How can a small helical protein hold on to a surface that is partly oily and partly charged? That is the problem posed by this site on a DUF7713 domain-containing protein from Carboxylicivirga. Its strands expose phenylalanine, valine and leucine close to glutamates, aspartates and arginines, so a binder has to cover hydrophobic groups without stranding polar ones.

The target sequence, which may be one domain of the protein, is: MNKSISNSPLEDGYDFHITDNSSEKYHFRILTFPVPSGIFTEAVEVIEENPTNSPRIYSHLSGFDADIEQMELELKAKIQKGINQRHIDEVDGHLEINDNDIIRGRIDHDDNLDSAFDTCLAIDGRKVTIEQFVEMLQAYPMNDFKFEVKDRTLGE

The starting design, an 86-residue minibinder, is: MNKGDTPEELKKKAEKYVKEQGEALGLEDDELFKEFAEELKKLDFSNKKEVKKFLNKYYSKFLKKFMPSVISSQLSHMLNYLIHMI

In silico complex, binder last:
């Protein structure tokens, strides 16, 4: 059998260190590999597990004939943009949507939170319970919103 | 790609791949990995939305358990491979 794709899941990626506009430092692990639908590249933030942190994750999917160096450059641009986007502030122990009035994040799962729900949100590198999200919305009565869920498997 | 594969054929491919990855990573006895493998056997692969929901749930669980280890990156590889198989 021809081994054109690695049989070992231990292929190493590489570490990527980057700074946001406020001089905060971030550490990502970048890995690029073939999947059945093309070439996939993913960056996962390297952080220690704790109850309030959620790793940032960025990805990109391209065809099998993609230029891998360009894929990774695009991913790094996504990282730079993402770490500079801020959505929430903490004021006196409570989370608030900041003056940009936009939330971006990932819908996530954690069954060990102080929450009635196993669903949580990852926003600005933080774990946000559904209860906390509802609390933030209380500042916006009579305002309109748009809610859109993007399928992460499409590489967008 | 699932070109020409039935849901049953895809499921067998996924189960084989998960077993091979578990052996390669030394995770045969890890309780979370065993749970993942056993729950995978129960899935109806004709319901692609439910299979993707399942895979994404375990991606989150594996990140939580194994971050920031090299094993976490390899499990991310396995799960992204499976997600794009569907």
């Amino acid at each position: 059998m021809n081994k054109s794709i690695s049989n070992s899941p231990l292929e190493d990626g590489y570490d990527f260190h980057i700074t946001d506009n406020s001089s905060e430092k971030y550490h990502f692990r970048i890995l690029t590999f073939p999947v059945p639908s093309g070439i996939f590249t993913e960056a996962v933030e390297v952080i220690e597990e704790n109850p309030t942190n959620s790793p940032r994750i960025y990805s990109h999917l391209s065809g099998f004939d993609a230029d891998i160096e360009q894929m990774e450059l695009e991913l790094k641009a996504k990282i730079q943009k993402g770490i500079n986007q801020r959505h929430i502030d903490e004021v006196d122990g409570h989370l608030e949507i900041n003056d940009n009035d936009i939330i971006r994040g990932r819908i996530d799962h954690d069954d060990n939170l102080d929450s009635a729900f196993d669903t949580c949100l990852a926003i600005d590198g933080r774990k946000v319970t559904i209860e906390q999200f509802v609390e933030m919305l209380q500042a916006y009565p009579m305002n309109d919103f748009k809610f859109e869920v993007k399928d992460r498997t499409l590489g967008e | 790609m699932n070109k020409g594969d039935t849901p049953e054929e895809l499921k067998k491919k996924a189960e084989k791949y998960v077993k091979e990855q578990g052996e390669a990573l030394g995770l045969e006895d890890d309780e979370l990995f065993k749970e993942f493998a056993e729950e995978l056997k129960k899935l109806d692969f004709s319901n692609k939305k439910e299979v993707k929901k399942f895979l994404n749930k375990y991606y989150s669980k594996f990140l939580k358990k194994f971050m920031p280890s090299v094993i976490s990156s390899q499990l991310s590889h396995m799960l992204n491979y499976l997600i794009h198989m569907i």

All structures and binding changes here come from a computational model that scores predicted interfaces, with nothing measured. Each mutant is built on, and compared with, the best design so far, called the template.

Q: What happens with Tyr17→Arg in the binder's helix 1 and Asn80→His in helix 4?

A: Predicted affinity increases. Neither residue at position 17 has a steady contact with the target here. Asn80 lies against the target's Phe33 and Phe40 and hydrogen-bonds to its Glu42 and Arg152. His80 keeps all of these but the Arg152 bond, and its flat, polar ring plausibly suits a spot where aromatic rings meet a carboxylate. The binder's Leu63 also settles onto the target's Val44 and Pro55. The credit cannot be divided between the changes, and both enter the template.

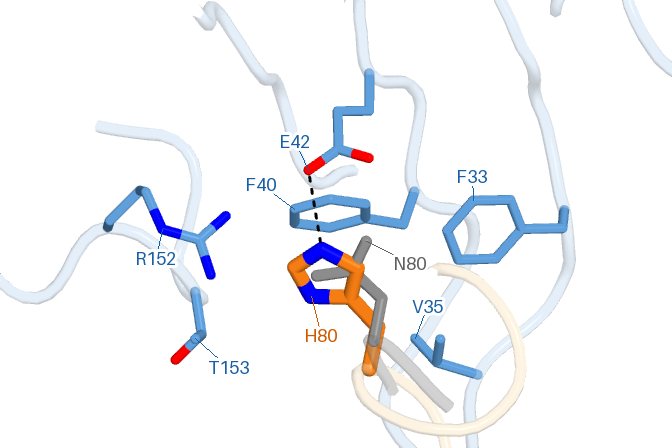
Asn80→His near the target's Phe33, Phe40, Glu42 and Arg152, with the old side chain in gray, the new one in orange and target residues in blue. Each close-up shows one of several predicted models, with close polar atoms joined by dashes; the description keeps to bonds found in a majority of the models.

Q: How does the design respond to Leu63→Gly in helix 3 with Gln74→Ile in helix 4?

A: Predicted binding is far weaker. The model cannot place this mutant with confidence, so there are no new contacts to read. In the template, Leu63 covers the target's Val44 and Pro55, while Gln74 only grazes its Asp12. Glycine removes that hydrophobic cover and tends to loosen a helix, which makes it the likelier cause, although the isoleucine may contribute. Neither change is kept.

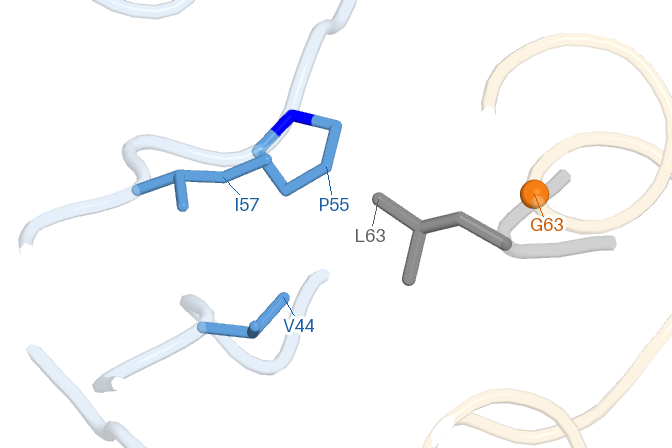
Leu63→Gly, laid onto the template's pose, beside the target's Val44, Pro55 and Ile57.

Q: What about Met1→Ile at the binder's N-terminus and Tyr81→Arg in helix 4?

A: The predicted effect is strongly negative, and again no reliable pose emerges. Met1 has no lasting contact to lose, but Tyr81 rests on the target's Val35 and Pro36. Aromatic rings stack well against proline, and a flexible, charged arginine is probably a poor substitute. The paired change leaves this an inference, and the template stands.

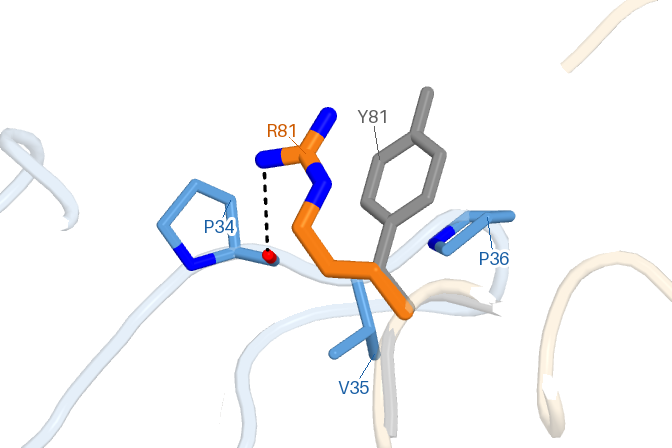
Tyr81→Arg next to the target's Pro34, Val35 and Pro36.

Q: What comes of Ser60→Ala in helix 3 and Val70→Pro in helix 4?

A: Predicted affinity is essentially unchanged. Ser60 hydrogen-bonds to the target's Asp108 and the backbone of His109, whereas alanine, lacking the hydroxyl, only brushes them. Val70 has no steady partner, and Pro70 just reaches the target's Asp12. Elsewhere, the binder's Asn56 gains a hydrogen bond to the target's Arg152. Either the serine's bonds are worth little or such shifts offset their loss. The template keeps Ser60 and Val70.

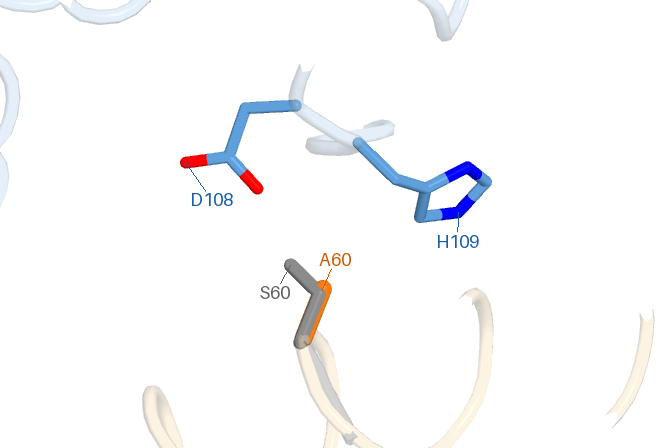
Ser60→Ala beside the target's Asp108 and His109.

Q: How do Lys64→Gln in helix 3 and Ser73→Asp in helix 4 fare?

A: This mutant is superior by the computed score. Gln64 retains the lysine's hydrogen bond to the backbone of the target's His109 and gives up its contact with Asp110. It also removes a positive charge that, in the starting design, sits near the target's Lys127. Ser73 touches only the target's Leu31, while Asp73 keeps that contact and forms a salt bridge with its Arg29. The binder's Asn56 and His80 also gain hydrogen bonds to the target's Arg152. Better charge matching is a reasonable explanation, though neither change is tested alone. Both are carried forward.

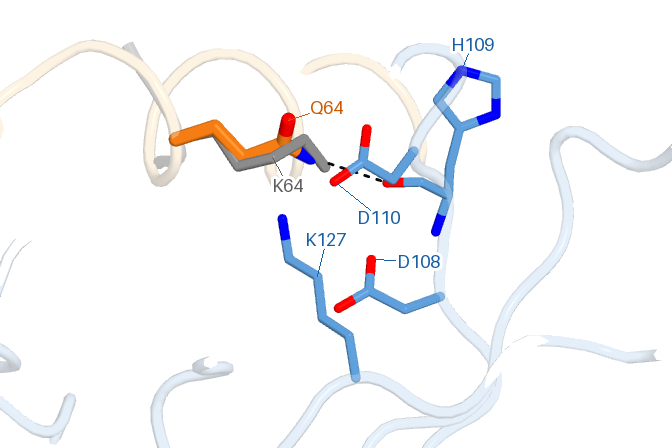
Lys64→Gln among the target's Asp108, His109, Asp110 and Lys127.

Q: What do Tyr59→Phe in helix 3 and Gln74→Phe in helix 4 do?

A: Predicted affinity decreases sharply, and the mutant has no trustworthy pose. Tyr59 lies against the target's Ile57 and Arg152 and hydrogen-bonds to its Glu42. Phenylalanine keeps the ring but drops the hydroxyl, which could leave that carboxylate short of a partner. Gln74, which touches the target's Pro9 in this template, meanwhile becomes bulky and hydrophobic. Either change could be responsible, and both are discarded.

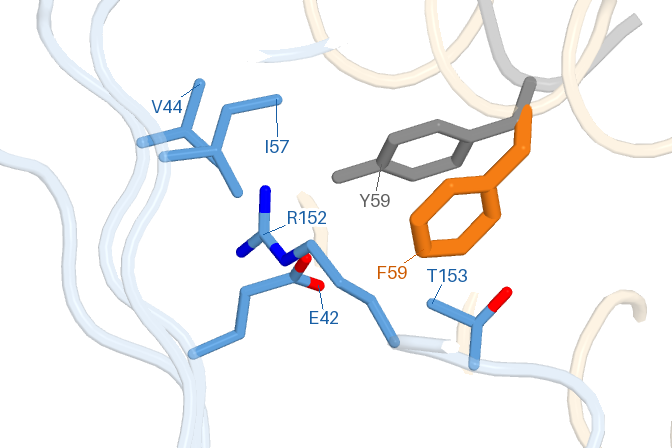
Tyr59→Phe near the target's Glu42, Val44, Ile57 and Arg152.

Q: What is the result of His84→Asn, alone, in helix 4?

A: Predicted binding is weaker. His84 contacts the target's Val35, Pro36 and Leu61, and hydrogen-bonds to its Ser37 and the backbone of Thr153. The smaller asparagine holds on to Val35, Pro36 and Ser37, adding a bond to the Ser37 backbone, but no longer reaches Leu61 or Thr153. The binder's Ser76 also loses its hydrogen bond to the target's Glu42. In this template, the shorter reach and that indirect loss may together account for the drop. His84 stays.

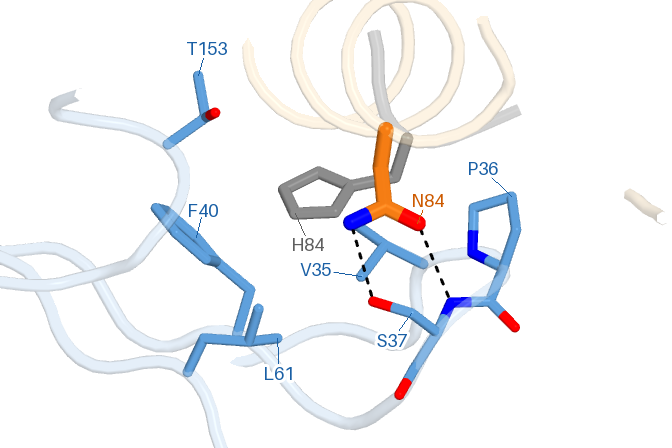
His84→Asn with the target's Val35, Pro36, Ser37, Leu61 and Thr153.

Q: And Ser76→Arg, also alone in helix 4?

A: The predicted effect is positive. Ser76 offers the target's Glu42 a hydrogen bond, whereas Arg76 forms a salt bridge with it and also lies against the target's Val44. Arginine seems to suit this mixed surface, with a charged tip for the carboxylate and a hydrocarbon stem for the valine. The binder's Leu63 picks up the target's Pro55 again, while His80 loses its bond to the target's Arg152. As the only change, Arg76 earns the credit and joins the template.

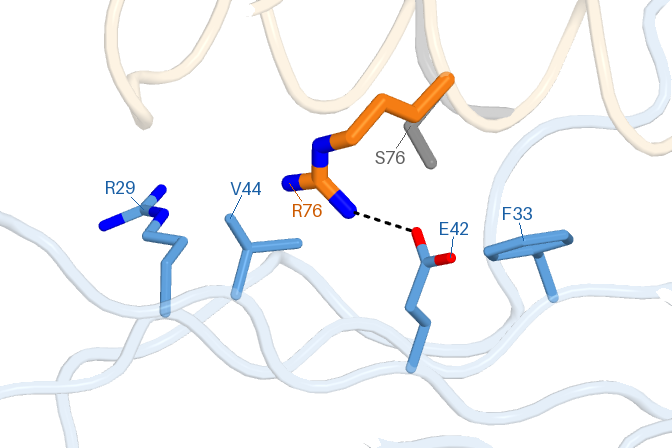
Ser76→Arg near the target's Arg29, Phe33, Glu42 and Val44.

Q: What follows from Tyr59→Glu in helix 3 with Arg76→Gln in helix 4?

A: The mutant is inferior by the computed score. Glu59 forms a salt bridge with the target's Arg152, but it loses the tyrosine's packing on Ile57 and puts a negative charge beside Glu42, where there was a hydrogen bond. Gln76 reduces the salt bridge with Glu42 to a neutral hydrogen bond and no longer covers the target's Val44. Both changes make the surroundings of Glu42 less welcoming to its charge, which probably outweighs the new pairing. The template is retained.

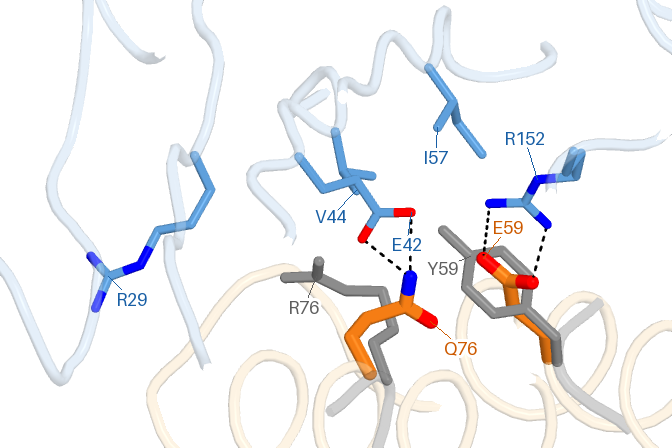
Tyr59→Glu and Arg76→Gln around the target's Glu42, Val44, Ile57 and Arg152.

Q: Where does Arg17→Met in helix 1 lead?

A: Predicted affinity holds steady. In the current template, Arg17 hydrogen-bonds to the backbone of the target's Ser6 and touches Asn7, while methionine makes no lasting contact. These interactions with the target's N-terminal loop therefore appear dispensable. That hints that His80 mattered more in the first mutant, though the background differs. Arg17 remains.

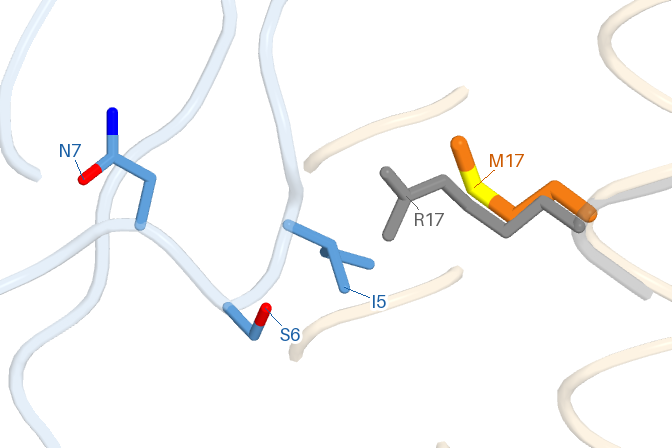
Arg17→Met beside the target's Ile5, Ser6 and Asn7.

Q: How does the model treat Tyr59→Leu in helix 3 with His80→Gln in helix 4?

A: Predicted binding is much weaker. Leu59 has no steady contact, forfeiting the tyrosine's hydrogen bond to the target's Glu42 and its packing on Glu42, Ile57 and Arg152. Gln80 preserves most of what histidine does, touching the target's Phe33 and Phe40 and bonding to Glu42. The binder's Asn56 also loses its bond to the target's Arg152. The contacts point mainly to position 59, and every mutant replacing that tyrosine fares worse, though always alongside a second change. Neither change is adopted.

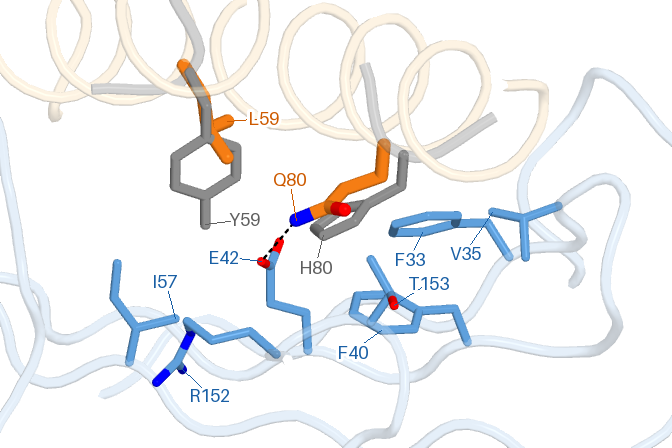
His80→Gln and Tyr59→Leu near the target's Phe33, Phe40, Glu42, Ile57 and Arg152.

Q: What happens when Gln74→Arg and His84→Asn are combined in helix 4?

A: The predicted effect is neutral. Arg74, like the glutamine, only skims the target's Pro9. Asn84 again keeps the target's Val35, Pro36 and Ser37 while losing Leu61 and Thr153, and the binder's His77 gains packing on the target's Pro34. The same losses at position 84 accompanied a decrease earlier, so their cost seems to depend on the rest of the design. The template does not change.

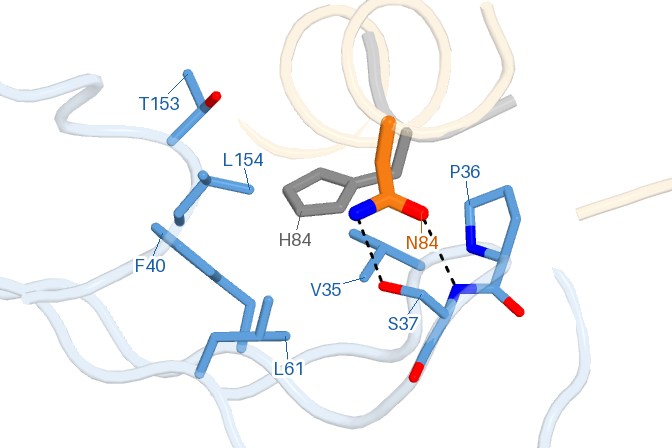
His84→Asn among the target's Val35, Pro36, Ser37, Leu61 and Thr153.

Q: What if His84→Asn is paired with Met1→Ala at the N-terminus?

A: The mutant is level with the template by the computed score. Ala1 makes glancing contact with the target's Pro36, where methionine had no steady partner, and Asn84 repeats its earlier contacts. One possibility is that Arg76, absent when Asn84 was first tried, secures helix 4 well enough to tolerate the smaller residue, but the contacts do not settle this. Neither change is taken up.

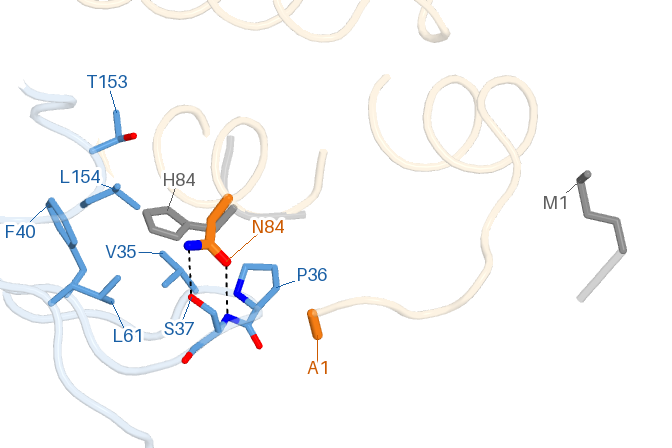
His84→Asn and Met1→Ala, shown with the target's Val35, Pro36, Ser37 and Leu61.

Q: What about Met1→Ala at the N-terminus with Gln74→Arg in helix 4?

A: Predicted binding is about the same. Position 1 stays clear of the target. Arg74 trades the glutamine's faint contact with the target's Pro9 for a salt bridge with Asp12, while the binder's Arg17 and Pro68 lose contacts with the target's Ser6 and Arg29, respectively. A peripheral salt bridge probably gains little over leaving both charges in water. The template stays as it is.

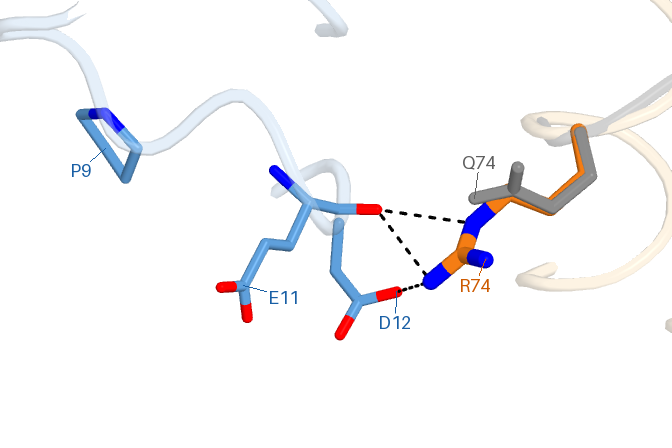
Gln74→Arg near the target's Pro9, Glu11 and Asp12.

Q: How do Tyr81→Asp and Ile83→Val, both in helix 4, turn out?

A: Predicted affinity decreases. Val83 still touches the target's Thr153, as isoleucine does. Asp81, however, hardly reaches the target's Pro34, Val35 and Pro36, where the tyrosine ring lies against the latter two. The binder's Met67 and Pro68 also slip off the target's Ile47 and Val44, respectively. Together with the Arg81 mutant, this suggests that charged side chains replace the ring poorly, though neither case isolates position 81. Both changes are dropped.

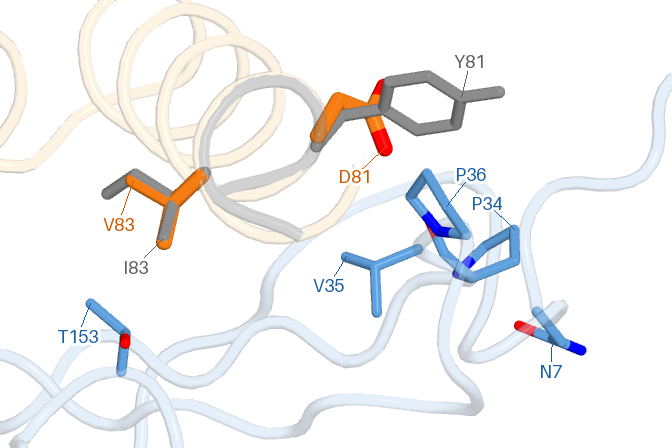
Tyr81→Asp and Ile83→Val beside the target's Pro34, Val35, Pro36 and Thr153.

The best design overall carries Tyr17→Arg, Lys64→Gln, Ser73→Asp, Ser76→Arg and Asn80→His. Its interface is confidently modelled, and its predicted binding is far stronger than that of the starting design.

Its sequence is: MNKGDTPEELKKKAEKRVKEQGEALGLEDDELFKEFAEELKKLDFSNKKEVKKFLNKYYSKFLQKFMPSVISDQLRHMLHYLIHMI

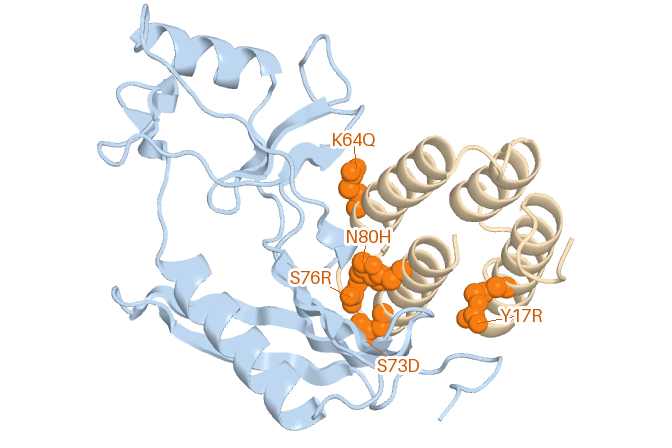
The final complex, with the target in pale blue, the binder in pale orange and the side chains that differ from the start as orange spheres.

Q: What does this target want from a binder?

A: The predictions favor an interface carried by helices 3 and 4 and organized around the target's Glu42. The binder meets that carboxylate with tyrosine at 59, arginine at 76 and histidine at 80, each able to donate a hydrogen bond while covering nearby hydrophobic surface. Arg76 has the most direct support. The predictions also favor leucine at 63 over the target's Val44 and Pro55, an aromatic ring at 81 on its Val35 and Pro36, and aspartate at 73 facing its Arg29 together with a neutral glutamine at 64. Histidine is the safer choice at 84, although asparagine is tolerated in the later template, and positions 1, 17, 60 and 70 appear more forgiving.

The changes to avoid, judging from mutants with paired changes, are replacing Tyr59, placing negative charge beside the target's Glu42, stripping the side chain from position 63, putting a charge at 81, and possibly adding hydrophobic bulk at 74.